# Designing an antibody against a KTSC domain protein

The target is a KTSC domain-containing protein from Flavobacteriaceae.

Target sequence: MEKYSNKRGNSPITYFQIENNRIIVQFKEGKSYTYSHLKAGRHHVEQMKTLARTGSGLCAYITQNVRFKYD

Starting antibody Fv, numbered sequentially along each chain: VH: QVQLVQSGAEVKKPGSSVKVSCKVSGGIFSFYILNWVRQAPGQGLEWMGRIILFDGNTNYAQKFQGRVTITADESTSTAYMELSSLRSEDTAVYYCAREVLPEFRQIWGQGTMVTVSS VL: DIQMTQSPSSLSASVGDRVTITCQASQDISSYLNWYQHKPGKAPNLLISDATTLQTGVPSRFSGSGSGTHFTFTISSLQPEDIATYYCQHYDMGGSWTFGQGTKLEIK

Here is the predicted structure of the unmutated complex.
């Protein structure tokens, strides 16, 4: 897993892992969640990959668009 | 281990305000969502609003828009719900409920009775 | 605003009975619906999320089904400790919740 830069300093996201059809996101208490093209939708997952690599806005995006759409 | 401890019962006059507190102990404060729900005597559950603790984003039920303010203080691990312009119909038990992002995992406070009477 | 209507508003059943409660949404809410149990003197307790997902520690006699506008909550064999008021609750991605009016369940 890659470390999330957390450029704003207030995100609970710690690590992420990008794969072709999904992204895995780890939160501060250590639990990880998988957002797949099938469950969360391709558009959302690809946007999440961009935000993960940027290091800003990923948690807000999840909360607003895909909160419960993890595997 | 994790508990939500709410402030004690209050008796208020019509036209005043009430501020109910909800202290989170035994866990991480900043990635929770805190909801406020009330139940008036003989009535069902009614959602009032919520705050996302890591960024302060709020959303209020339309019925309470303009009268409710939900805030949080990370330094004391405490969230607040303030309801203004109180009426007798606001007599209710007020609950806070937290959810851990991203899941629905919930812990509820014990409830706070607010009585509005002249 | 979305309206949630439960049926029936109250019912009385015997231990061992199959109990069914329905919830109607005023518009299509997909599967964004939860079921709660609320006992007097206690805080509400989430039983089922996302129409069908049983919460950890909740007995398997509880189940949920449905999508769109019509949802069903079932207790397969009623137990004495199941006396409560039951609520359906819609949630949206903006974080708003809407409860049904509740169904009061009593044991004969």
């Amino acid at each position: 897993m890659e470390k999330y830069s957390n450029k704003r300093g207030n995100s609970p996201i710690t690590y992420f892992q990008i794969e072709n059809n999904r992204i895995i996101v780890q939160f501060k208490e250590g639990k990880s969640y998988t957002y797949s093209h099938l469950k969360a939708g391709r558009h959302h997952v690809e946007q999440m990959k961009t935000l993960a690599r940027t290091g800003s806005g990923l948690c807000a995006y999840i909360t607003q668009n895909v909160r419960f759409k993890y595997d | 281990q994790v508990q939500l401890v709410q402030s004690g019962a209050e008796v208020k006059k019509p036209g005043s305000s009430v501020k109910v507190s909800c202290k989170v102990s035994g866990g991480i404060f900043s990635f929770y969502i805190l909801n406020w729900v009330r139940q008036a005597p003989g009535q069902g559950l009614e959602w009032m609003g919520r705050i996302i603790l890591f960024d302060g984003n709020t959303n209020y039920a339309q019925k309470f828009q303009g009268r409710v303010t939900i805030t949080a203080d990370e330094s004391t691990s405490t969230a607040y719900m303030e309801l203004s312009s109180l009426r007798s119909e606001d007599t209710a038990v007020y609950y806070c409920a937290r959810e851990v992002l991203p899941e629905f995992r919930q812990i509820w406070g014990q409830g706070t009775m607010v009585t509005v009477s002249s | 605003d979305i309206q949630m209507t439960q049926s029936p508003s109250s019912l009385s059943a015997s231990v061992g009975d199959r109990v069914t409660i329905t919830c109607q949404a005023s518009q299509d809410i997909s599967s964004y619906l939860n079921w709660y149990q609320h006992k007097p003197g206690k805080a509400p307790n989430l039983l089922i999320s996302d129409a069908t997902t049983l919460q950890t520690g909740v007995p398997s006699r509880f189940s949920g089904s449905g999508s769109g506008t019509h949802f069903t909550f079932t207790i397969s064999s009623l137990q004495p400790e199941d006396i409560a008021t039951y609520y359906c609750q819609h949630y949206d991605m903006g974080g708003s919740w809407t409860f049904g009016q509740g169904t009061k369940l009593e044991i004969k």

All structures and binding outcomes here are computer predictions, not measurements.

## CDR-H3 and the neighboring loops

What happens with VH Phe31 to Tyr, Pro102 to Tyr and Glu103 to Phe? Phe31 touches the target's Pro12 and Glu29, Pro102 nestles among its Phe27, Tyr33, Arg67 and Tyr70, and Glu103 bonds with its Lys31 and Tyr33. The candidate comes out far behind in the prediction, with no reliable pose. Crowding and the lost salt bridge are plausible causes.

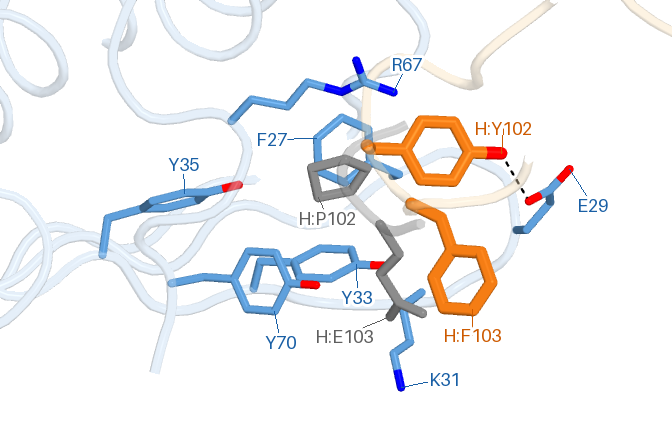
VH Pro102 to Tyr and Glu103 to Phe near target Phe27, Lys31 and Tyr33, with old side chains gray, new ones orange and target residues blue. The close-ups each come from a single predicted structure, whose polar contacts are dashed; some don't hold up in repeat predictions, and the text doesn't count them.

How about VH Glu99 to Met, VH Arg105 to Thr and VL Met93 to Ile? Glu99 forms a salt bridge with target Arg67, while the other two only graze the target. This ranks much lower. The model cannot place the antibody with confidence, so the cause stays open.

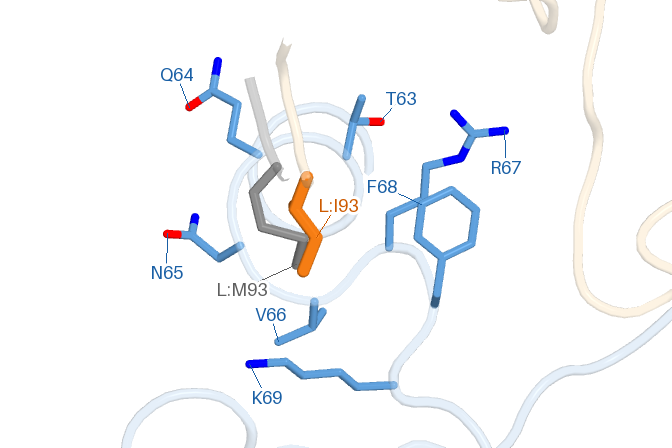
VL Met93 to Ile, overlaid on the earlier pose, beside target Thr63, Gln64 and Arg67.

What of VH Ser30 to Asn with Phe104 to Arg? Ser30 has no lasting contact, and Phe104 lies against target Phe68. The pair is expected to enhance affinity greatly and becomes the working design. Asn30 also lacks a lasting contact, and Arg104 still meets Phe68. Arginine can stack its charged end on an aromatic ring, which may help, though neither swap is tested alone.

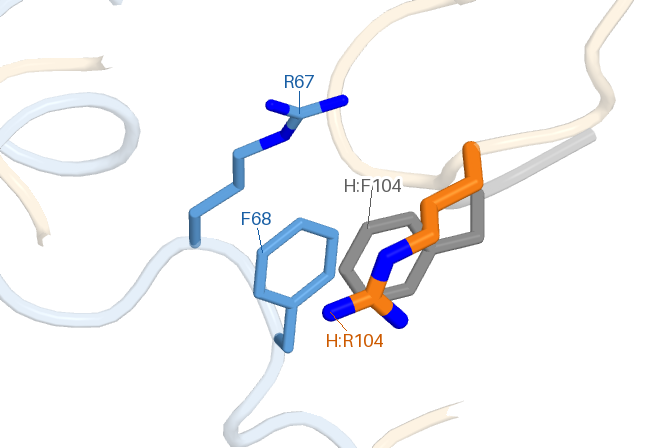
VH Phe104 to Arg beside target Arg67 and Phe68.

## CDR-H2 and the surface around target Pro12

Can VH Phe54 go to Val, along with Arg105 to Phe? Phe54 covers target Pro12, Cys59 and Ala60 and makes a backbone hydrogen bond to Asn10. In this design VH Arg105 pairs with target Glu29. The swaps are predicted to be very harmful, and no dependable pose emerges. Valine may be too short to cover the patch, and the charge pair is also removed.

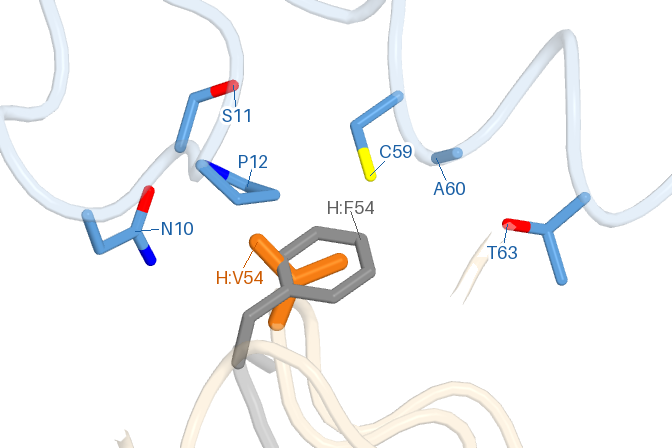
VH Phe54 to Val near target Asn10, Pro12, Cys59 and Ala60.

What about a larger ring, VH Phe54 to Trp, with Glu103 to Val and Arg104 to Thr? The latter two positions hold the target's Lys31, Tyr33 and Phe68. The candidate ranks far lower, its placement uncertain. Tryptophan might fit poorly, but losing Glu103's polar bonds could matter as much.

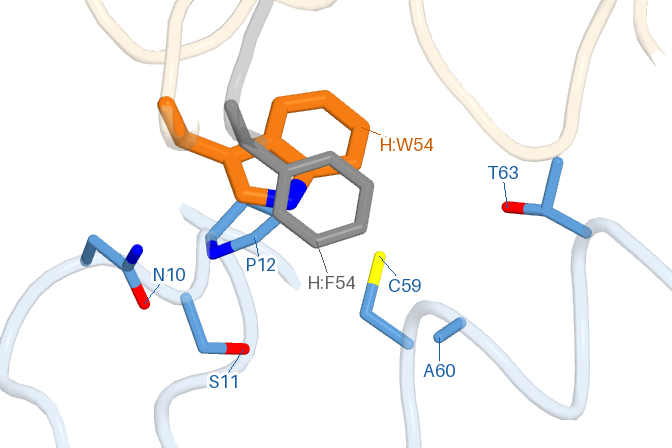
VH Phe54 to Trp near target Pro12, Cys59 and Ala60.

## Around the target's helix and Arg67

How do VH Ile33 to Gly and Leu101 to Phe fare? Ile33 brushes target Arg67, and Leu101 rests on Thr63 and Arg67. The prediction puts them well behind, without a trustworthy pose. Glycine could loosen the antibody's loops, or the ring could be too bulky beside the helix.

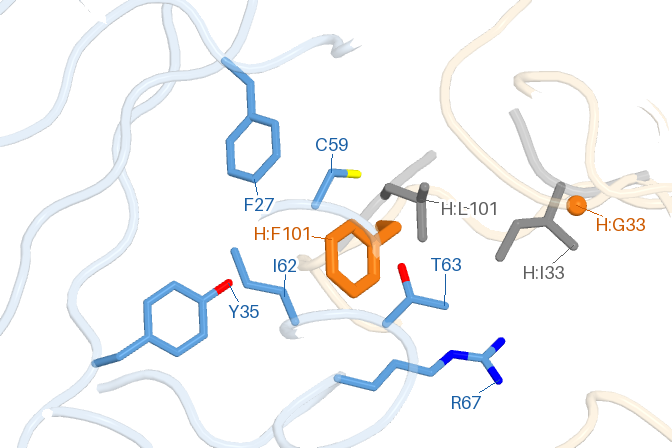
VH Leu101 to Phe and Ile33 to Gly near target Ile62, Thr63 and Arg67.

What if VH Asp55 and VL Met93 each go to Tyr? Asp55 only skims target Asn10, and Met93 skims Thr63 and Gln64. This is expected to reduce affinity sharply. Tyr55 does reach Asn10 and Ala60, and Tyr93 spreads from Gln64 to Arg67, but VH Phe54 loses Ala60. The added rings may displace a better fit.

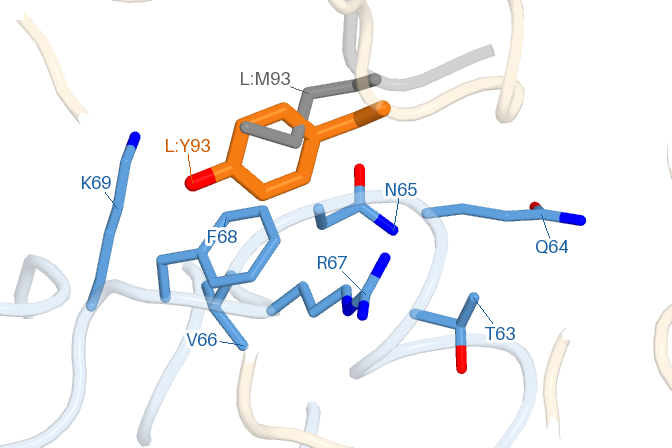
VL Met93 to Tyr along target Gln64, Asn65, Val66 and Arg67.

Consider VH Leu101 to Thr, Pro102 to Met and Arg105 to Phe: what becomes of a loop that leans on target Thr63, an aromatic cluster and Glu29? It ranks much lower. Met102 reaches target Ile62 and bonds to Tyr70 through the backbone, but Thr101 gives up the packing on Thr63 and Arg67, and Phe105 finds no partner. Those losses may outweigh the deeper reach.

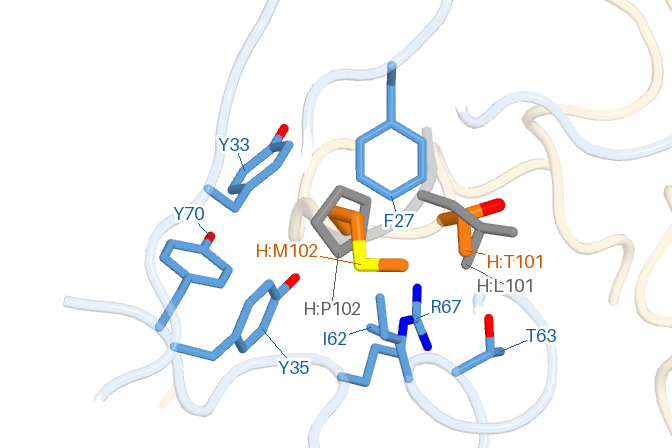
VH Pro102 to Met and Leu101 to Thr near target Phe27, Tyr33, Ile62 and Thr63.

## The target's aromatic cluster and its rim

What do VH Phe31 to Leu and Pro102 to Leu bring? Phe31 now touches target Pro12, Lys28 and Glu29, and Pro102 still occupies the aromatic cluster. The candidate comes out ahead in the prediction and becomes the working design. Both leucines touch target Phe27. Leu102 also reaches Ile62 and makes a backbone hydrogen bond to Tyr70, an option opened by replacing proline, which has no amide hydrogen. Better hydrophobic filling is a likely reason, though Met102 made similar contacts and the credit belongs to the pair.

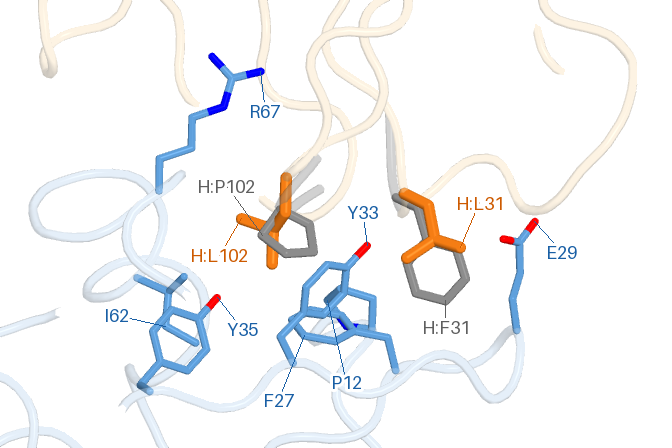
VH Pro102 to Leu and Phe31 to Leu around target Pro12, Phe27, Tyr33 and Ile62.

Do VH Ile33 to Val and Val100 to Tyr matter? Ile33 lightly touches target Arg67, and Val100 bonds to it through the backbone. The swaps are predicted to be harmless, but offer no gain and are not kept. Both contacts persist, probably because a backbone bond asks little of the side chain.

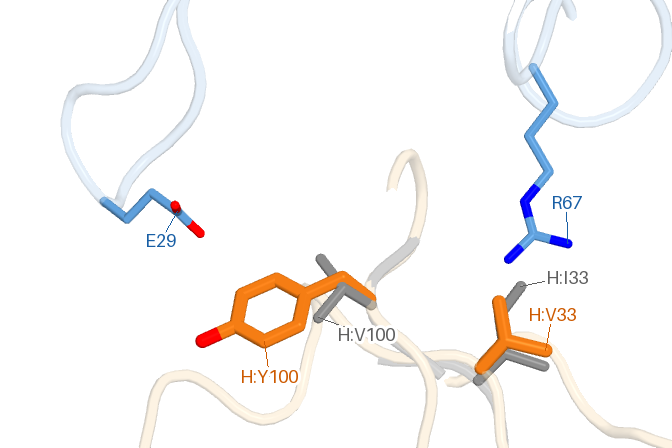
VH Val100 to Tyr and Ile33 to Val near target Glu29 and Arg67.

And VH Ile33 to Val paired with Phe54 to Ile, where the ring spans target Asn10, Pro12, Cys59 and Ala60? This falls far behind in the prediction. Ile54 keeps the Asn10 bond but loses Ala60, and VH Leu31 slips off target Phe27. Since Val33 was just tolerated, losing the broad, flat ring is the likelier cause.

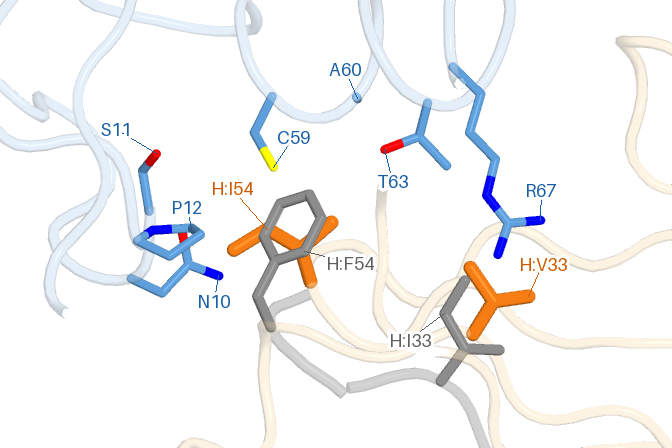
VH Phe54 to Ile and Ile33 to Val near target Pro12, Cys59, Ala60 and Arg67.

What follows from VH Glu99 to Lys and Arg104 to Gln, which alter the salt bridge to target Arg67 and the contact with Phe68? The ranking hardly moves, and the working design stays. Lys99 has no stable partner and Gln104 only grazes Phe68, while VH Asn30 gains a bond to target Asn10. The salt bridge appears dispensable here, although the contacts do not explain why so little changes.

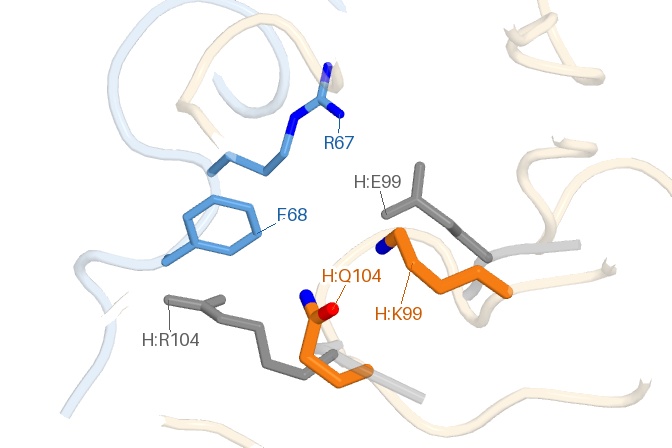
VH Arg104 to Gln and Glu99 to Lys beside target Arg67 and Phe68.

Where do VH Asn30 to Lys, Phe54 to Ser and Leu102 to Tyr lead? Asn30 sits loosely near target Pro12, Phe54 covers it, and Leu102 reaches Ile62. The trio is predicted to be very harmful. Lys30 stays peripheral, Ser54 retains only Pro12, and Tyr102 bonds to target Glu29 while losing Ile62, Arg67 and Tyr70. Both hydrophobic anchors seem to suffer.

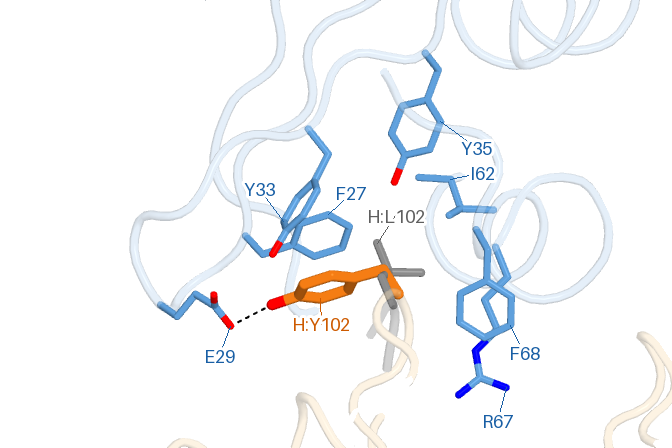
VH Leu102 to Tyr near target Phe27, Glu29, Tyr33 and Ile62.

What about VH Leu102 to Glu, VH Glu103 to Met and VL Gly94 to Asn? Leu102 fills the cluster, Glu103 holds target Lys31 and Tyr33, and Gly94 makes no regular contact. The candidate ranks far lower. Glu102 bonds to Tyr33 but leaves Phe27 and Ile62, while Met103 and Asn94 engage nothing steadily. The site seems to prefer a nonpolar residue inside and the acid beside it.

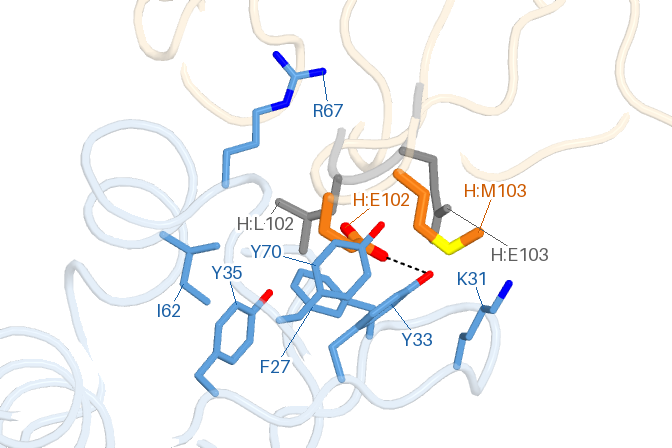
VH Leu102 to Glu and Glu103 to Met near target Phe27, Lys31, Tyr33 and Ile62.

## The edges of the interface

How do VH Ile33 to Leu and Arg104 to Lys compare with residues that brush target Arg67 and rest on Phe68? They come out level in the prediction and are not carried forward. Both contacts survive, as might be expected when size and charge are so similar.

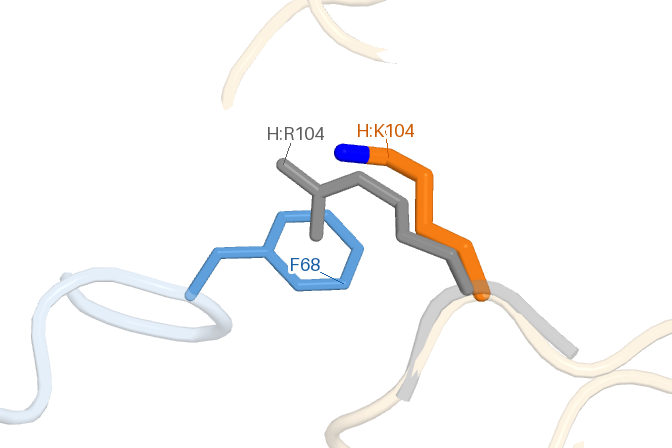
VH Arg104 to Lys against target Phe68.

What happens with VH Asn30 to Ser, Val100 to Gly and Arg105 to Asp? Asn30 is marginal, Val100 has its backbone bond to target Arg67, and Arg105 now lies near the similarly charged target Lys31. The candidate ranks higher and becomes the working design. Ser30 remains marginal, Gly100 keeps the bond, and Asp105 has no fixed partner. Relief of charge repulsion is a reasonable guess, but no swap is isolated.

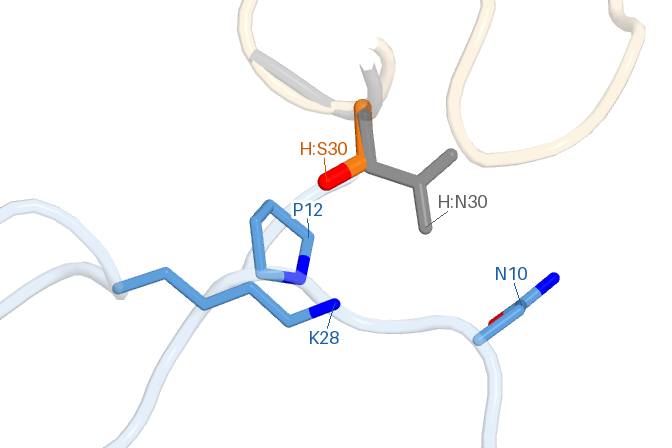
VH Asn30 to Ser near target Asn10, Pro12 and Lys28.

What of VH Ile52 to Glu, Phe54 to Leu and Gly100 to Met? Ile52 grazes target Thr63, Phe54 spans the Pro12 patch, and Gly100 bonds to Arg67. The swaps are expected to reduce affinity greatly. Met100 preserves the bond, but Glu52 finds no partner, Leu54 keeps only Pro12, and VL Tyr91 leaves target Phe68. Once more, the missing ring is a probable contributor.

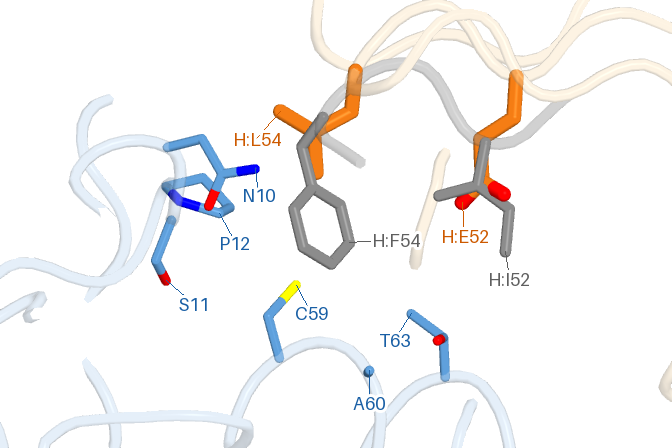
VH Phe54 to Leu and Ile52 to Glu near target Pro12, Cys59, Ala60 and Thr63.

## What the target favors

The best design carries VH Leu31, Gly100, Leu102, Arg104 and Asp105, with Ser30 restored. It ranks far above the start and has a confidently predicted interface.

Its sequence: VH: QVQLVQSGAEVKKPGSSVKVSCKVSGGIFSLYILNWVRQAPGQGLEWMGRIILFDGNTNYAQKFQGRVTITADESTSTAYMELSSLRSEDTAVYYCAREGLLERDQIWGQGTMVTVSS VL: DIQMTQSPSSLSASVGDRVTITCQASQDISSYLNWYQHKPGKAPNLLISDATTLQTGVPSRFSGSGSGTHFTFTISSLQPEDIATYYCQHYDMGGSWTFGQGTKLEIK

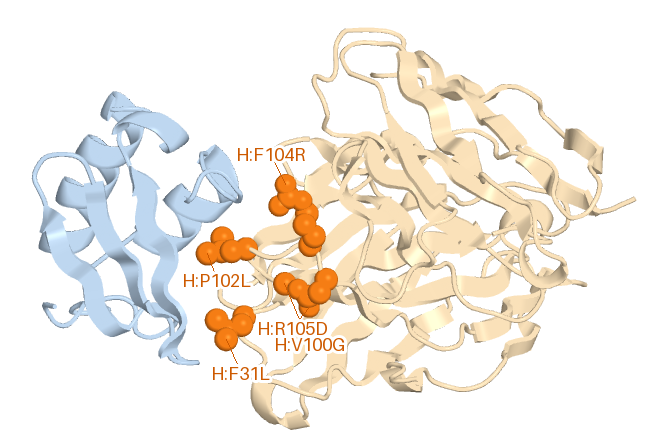
The final complex, with the target pale blue, the antibody pale orange and side chains that differ from the start as orange spheres.

The predictions favor two hydrophobic anchors: VH Phe54 across target Asn10, Pro12, Cys59 and Ala60, and VH Leu102 among target Phe27, Tyr33 and Ile62. Around them, they favor leucines at VH 31 and 101, VH Glu103 facing target Lys31 and Tyr33, and backbone bonds from CDR-H3 to target Arg67 and Tyr70. Target Phe68 meets VL Tyr91 and VH Arg104, where lysine or glutamine also appears acceptable.

VH 100 tolerates very different sizes, VH 33 accepts several aliphatic residues, and the VH Glu99 salt bridge seems optional. Replacing VH Phe54 or Glu103, putting Tyr or Glu at VH 102, and adding tyrosines at VH 55 and VL 93 all accompany large predicted losses. Because the swaps come in groups, these patterns are firmer than any verdict on a single residue.